A tryptophan sits on a β-strand at the heart of this site, and the binder lays a strand of its own alongside it. Our target is a bacterial polymerase nucleotidyl transferase domain-containing protein, and our binder is a 71-residue minibinder.

Here is the target: MGLLKMLHDPEMNKWAQQKAVEVLNSIPSQDLILEAYLFGSAVYGNFTADSDLDFIIVTKDQASIKQLQKEVYTARFTDIAIDWIFKTKESFDERKNFGGVCFVAFHNGMKLR

And here is the starting design: LSEEEIREIERLKDYYYYKMQYYKKLYEEMGGYQEGPGGQRIYTDSPSDDVAFARYMYKYYRDRYREALAQ

Predicted structure:
Amino acid sequence: MGLLKMLHDPEMNKWAQQKAVEVLNSIPSQDLILEAYLFGSAVYGNFTADSDLDFIIVTKDQASIKQLQKEVYTARFTDIAIDWIFKTKESFDERKNFGGVCFVAFHNGMKLR
Amino acid sequence: LSEEEIREIERLKDYYYYKMQYYKKLYEEMGGYQEGPGGQRIYTDSPSDDVAFARYMYKYYRDRYREALAQ
Repeated sequence: MGLLKMLHDPEMNKWAQQKAVEVLNSIPSQDLILEAYLFGSAVYGNFTADSDLDFIIVTKDQASIKQLQKEVYTARFTDIAIDWIFKTKESFDERKNFGGVCFVAFHNGMKLR
Repeated sequence: LSEEEIREIERLKDYYYYKMQYYKKLYEEMGGYQEGPGGQRIYTDSPSDDVAFARYMYKYYRDRYREALAQ
């Protein structure tokens, strides 16, 4: 790793994080969102025009996931790709210290809510 | 760059390319997300966690591979 120059534009990461806040705030049912995490290249760096925003949205139950899924499915985000991961609080808390995307988001992500 | 440094960079390129392709194949074979009309990917609770992680790892190693190519 010491041999490689990082392809890192700090302005791109700042833009990505600001965009993530805008995107999160655009979700109509804000009261269903218990926690929200941004992770991936928007957080660890190297965010580029090809990058996407990676969200974990934590909510209370499967019915809330279904509602939020409909809302982000119909939303139009023409200038950035987005990966949405929905978890119940129970499932997120069960996994956040063991591995996978919940671990990444909780330990290395940026908590937006 | 020394000859040793050049060989190490080539080794890293090969490693990152292999890992990138491994996770790409994994998440493409697994499925388990919805695509919205804007190209967004939506992963709901339950078996899609492994798909989301595989895609995260793909993007991580893709970024590492791109950095190695830029040397």

All structures and outcomes come from computation, with nothing measured by experiment.

The binder's second strand pairs with the target's I82, W84 and F86. Its second helix runs past the target's acidic D52, D54 and D83, while its first helix touches L3 and L4. Each candidate makes replacements in the binder and is compared with the best design so far.

## Candidate 1

With R41Y + K59P, computed binding goes down sharply, and no reliable pose emerges. R41 had paired with the target strand, and K59 had formed salt bridges to the target's D52, D54 and D83. Proline removes that charge and probably disrupts the helix, though we cannot separate the two replacements.

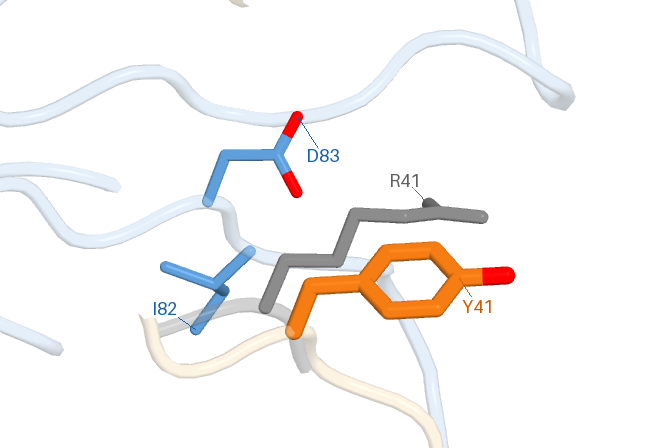
R41Y near the target's I82 and D83, with the old side chain gray, the new one orange and target residues blue. In every panel, a dashed line is a polar contact in that particular model; only those that persist from model to model count as bonds in the text.

## Candidate 2

D14K leaves computed binding about level. Neither side chain at this first-helix position makes lasting contact with the target, which may be why reversing the charge matters little.

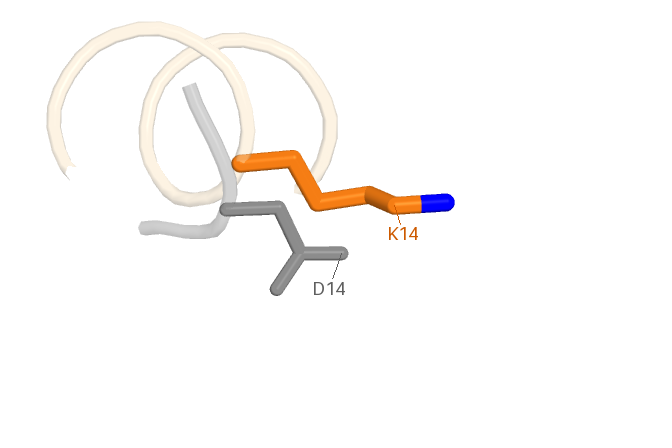
D14K, with no target residue close enough to draw.

## Candidate 3

The predicted effect of T44N is neutral. This loop threonine rests against the target's I65 and Q69, whereas asparagine only grazes Q69 and F86. A new backbone hydrogen bond from the binder's Y43 to Q69 may offset the looser fit.

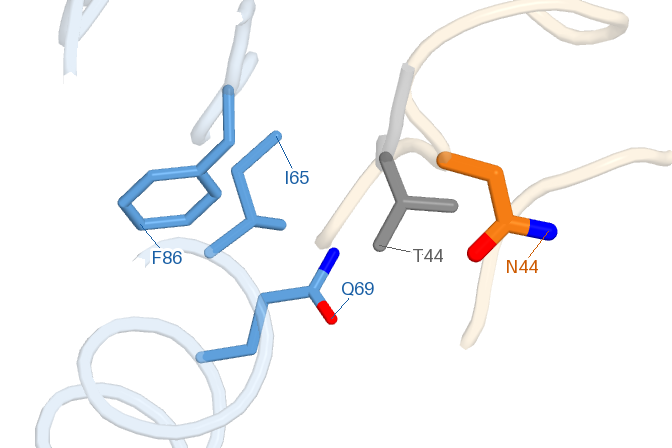
T44N with the target's I65, Q69 and F86.

## Candidate 4

E67D outperforms the starting design in silico, and we carry it forward. Late in the second helix, both acids touch the target's M6 and hydrogen-bond to N46. Aspartate adds a hydrogen bond to the backbone of the target's L7, suggesting that the shorter side chain fits better here.

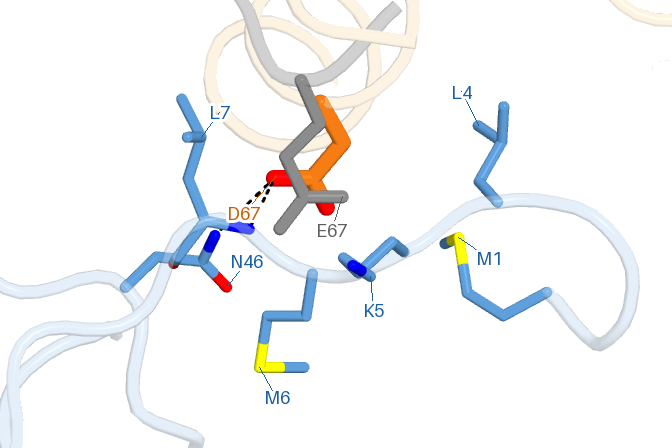
E67D with the target's L4, M6, L7 and N46.

## Candidate 5

With P37S + V51S, the modelled interface improves, and both replacements stay. In the loop between the binder's strands, proline simply lay against the target's Y73. Serine pairs backbone to backbone with Y73 and also hydrogen-bonds to the backbones of Y73 and A75. Position 51, in the second helix, has no stable target contact either way. Freeing a backbone NH at 37 is a plausible explanation, but neither replacement is tested alone.

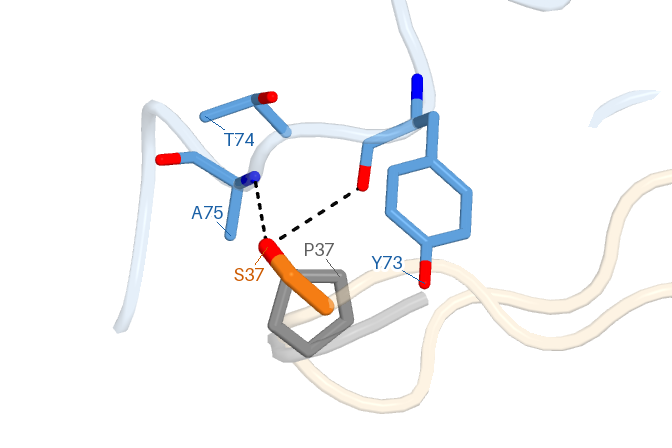
P37S with the target's Y73, T74 and A75.

## Candidate 6

R64F is less likely to bind, by the model. This second-helix arginine touches the target's M1 and hydrogen-bonds to N46. Phenylalanine lies against M6 instead and cannot make that hydrogen bond, which may account for the decline.

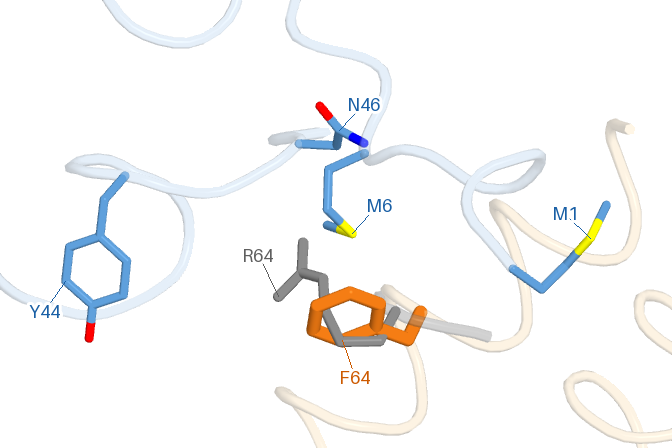
R64F with the target's M1, M6, Y44 and N46.

## Candidate 7

Q40L makes no real difference in silico. Glutamine, in the second strand, hydrogen-bonds to the backbone of the target's V72 and Y73 and touches I82 and W84. Leucine only leans on Y73, but the binder's G39 now pairs with the target's I82, perhaps compensating.

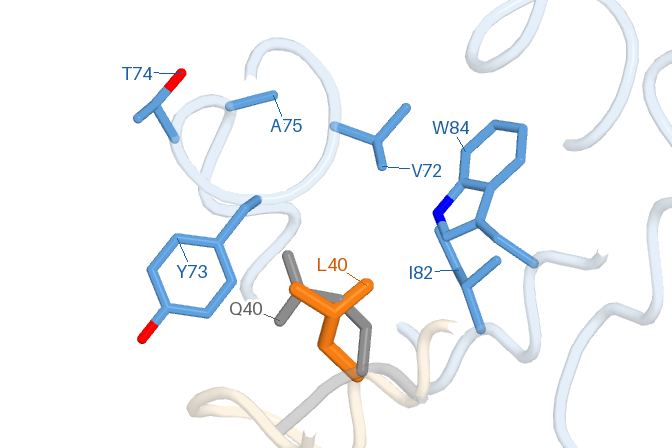
Q40L with the target's V72, Y73, I82 and W84.

## Candidate 8

Y43V + R64L underperforms by a wide margin in silico. Valine still touches the target's I85, but tyrosine's backbone pairing with W84 and F86 gives way to a hydrogen bond to Q69. Leucine at 64 loses arginine's contacts with the target's M1 and N46. The strand and the helix both lose attachments, so either replacement could be responsible.

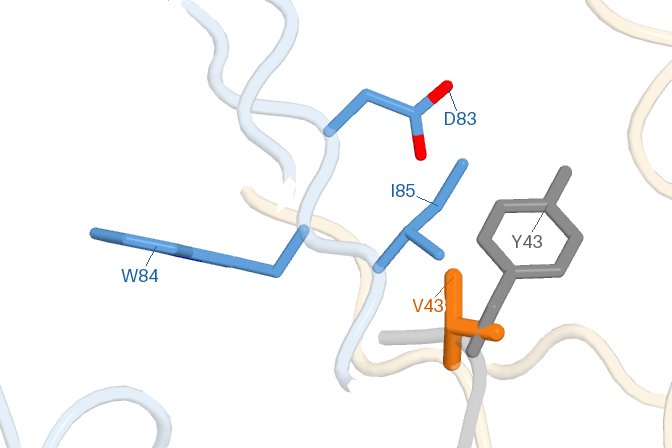
Y43V with the target's D83, W84 and I85.

## Candidate 9

Computed binding goes up with R41I, which joins the best design so far. Isoleucine keeps the backbone pairing with the target's I82 and W84 while giving up arginine's contact with D83. Farther along, the binder's D45 gains pairing with the target's F86 and a salt bridge to K87. Branched side chains like isoleucine favor β-strands, so a steadier strand may be the reason.

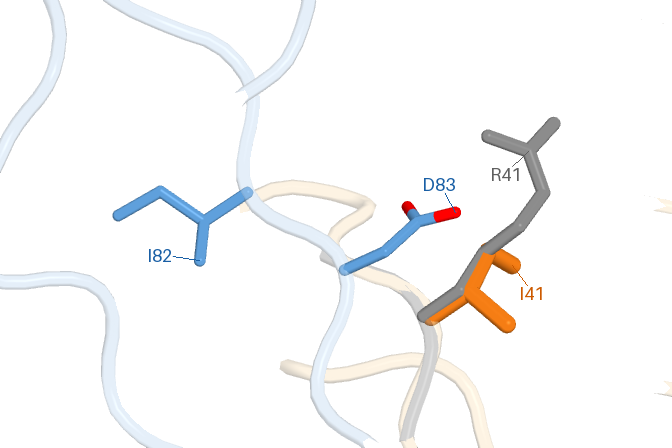
R41I with the target's I82 and D83.

## Candidate 10

For F53Q, the predicted effect is negative. This second-helix phenylalanine covers the target's G100 and V101. Glutamine still touches G100 but trades packing on V101 for a hydrogen bond to its backbone, and the binder's D45 and S46 lose their links to the target's R95. This patch seems to prefer a nonpolar partner.

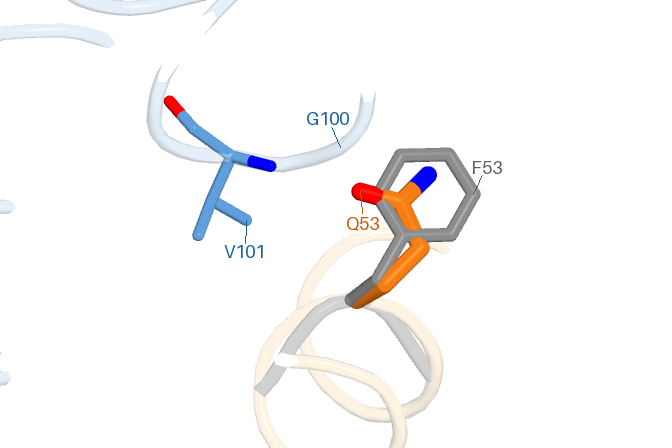
F53Q with the target's G100 and V101.

## Candidate 11

R66K is about as likely to bind as the best design so far, by the model. Arginine, in the second helix, hydrogen-bonds to the backbone of the target's D50. Lysine forms a salt bridge with D50 and a hydrogen bond to T48, so either basic residue appears to serve.

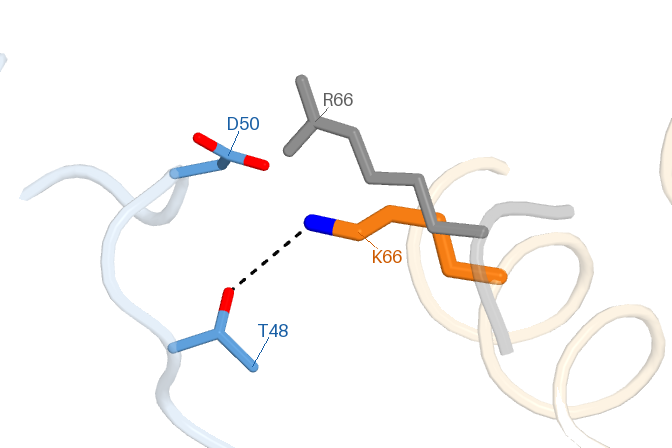
R66K with the target's T48 and D50.

## Candidate 12

With Y16W + I41R, the modelled interface deteriorates greatly. In the first helix, tyrosine brushes the target's M1 and L4, while tryptophan finds no lasting contact. Arginine at 41 keeps its pairing and touches the target's D83 again, but the binder's D45 lets go of the target's F86 and K87. This reverses an earlier gain, although the tryptophan may contribute too.

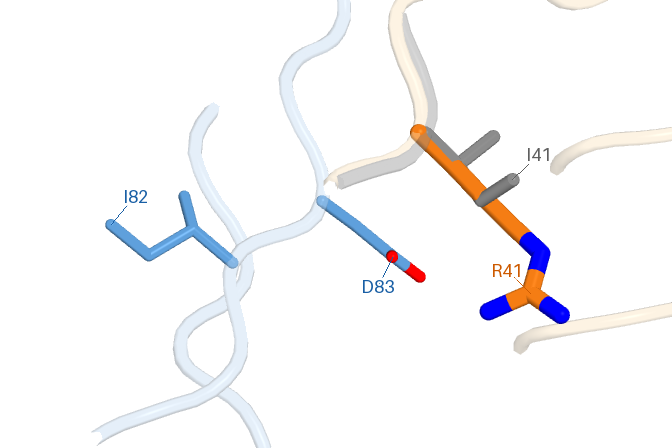
I41R with the target's I82 and D83.

## Candidate 13

P47Y leaves computed binding essentially unchanged. The backbone of this loop proline hydrogen-bonds to the target's R95, whereas tyrosine makes no consistent contact. The binder's D45 again loses the target's F86 and K87, so those links alone probably do not explain the results at position 41.

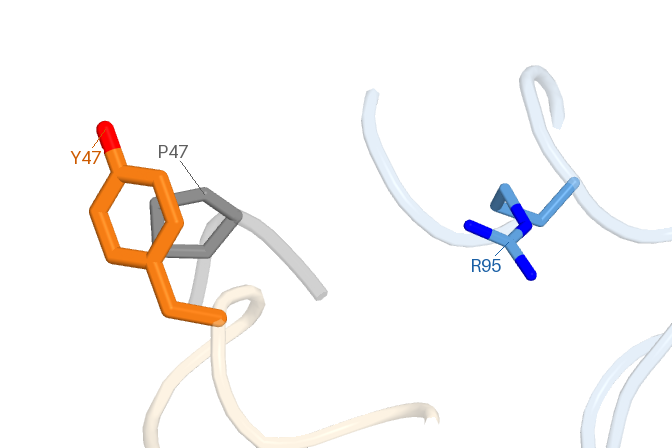
P47Y with the target's R95.

## Candidate 14

R55E has a strongly negative predicted effect. From the second helix, arginine forms salt bridges with the target's D52 and D83. Glutamate puts a negative charge beside those same acids, most likely turning attraction into repulsion.

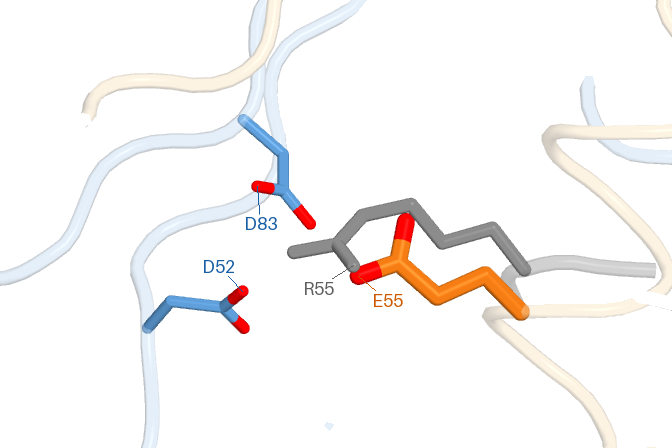
R55E with the target's D52 and D83.

## Candidate 15

With I9L, the modelled interface holds steady. Leucine, in the first helix, settles against the target's L4, which isoleucine hardly reaches. Meanwhile the binder's E8 and A68 lose touch with the target's L3 and L4, possibly cancelling any gain.

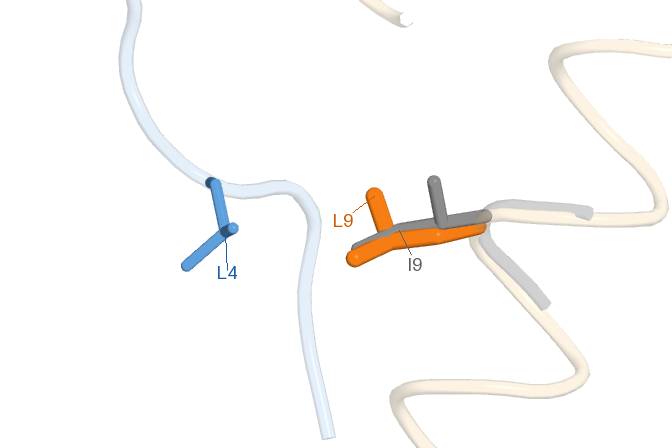
I9L with the target's L4.

## Candidate 16

S37V performs about the same in silico. Valine keeps the backbone pairing with the target's Y73 and swaps serine's other hydrogen bonds for packing on Y73, T74 and R76. The serine hydroxyl therefore looks dispensable.

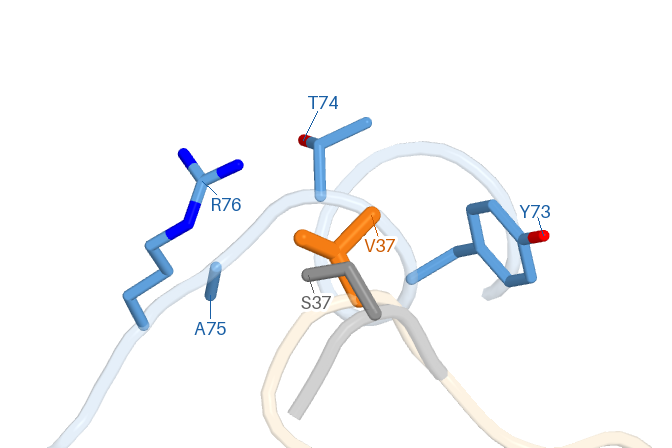
S37V with the target's Y73, T74, A75 and R76.

## What the target wants

The best design overall is candidate 9, carrying P37S + R41I + V51S + E67D. It far outperforms the starting design in silico, and its interface is predicted with confidence.

Here is its sequence: LSEEEIREIERLKDYYYYKMQYYKKLYEEMGGYQEGSGGQIIYTDSPSDDSAFARYMYKYYRDRYRDALAQ

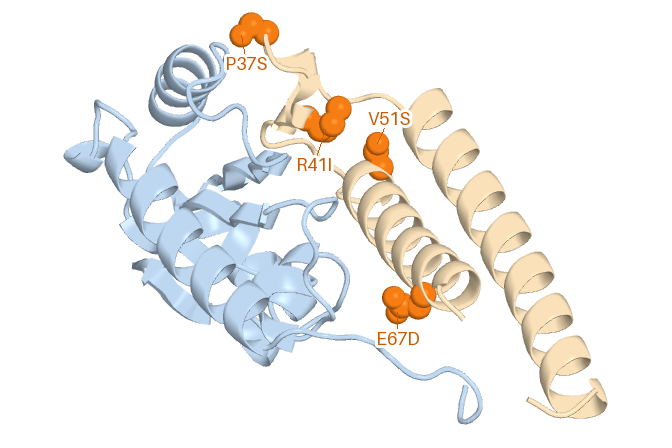
The final complex, with the target pale blue, the binder pale orange and side chains that differ from the start as orange spheres.

The predictions favor a binder strand paired with the target's I82, W84 and F86, with isoleucine rather than arginine at 41 and with Y43 retained. At binder position 37, serine and valine serve equally, both pairing through the backbone with the target's Y73. Beyond the strand, the binder's acidic D45 and D49 meet the target's K87 and R95.

Along the second helix, the predictions favor positive charge toward the target's acids, above all R55, with K59 alongside and either arginine or lysine at 66. They prefer phenylalanine at 53 over the target's G100 and V101, and the short aspartate at 67 beside its N46. Arginine at 64 does better than phenylalanine, although it holds no lasting contact in the final model.

Binder positions 9, 14, 40, 44 and 47 tolerate the replacements tried. What the predictions discourage is an acid facing the target's D52 and D83, glutamine at 53 and, less certainly, proline within the second helix or changes that loosen the strand pairing.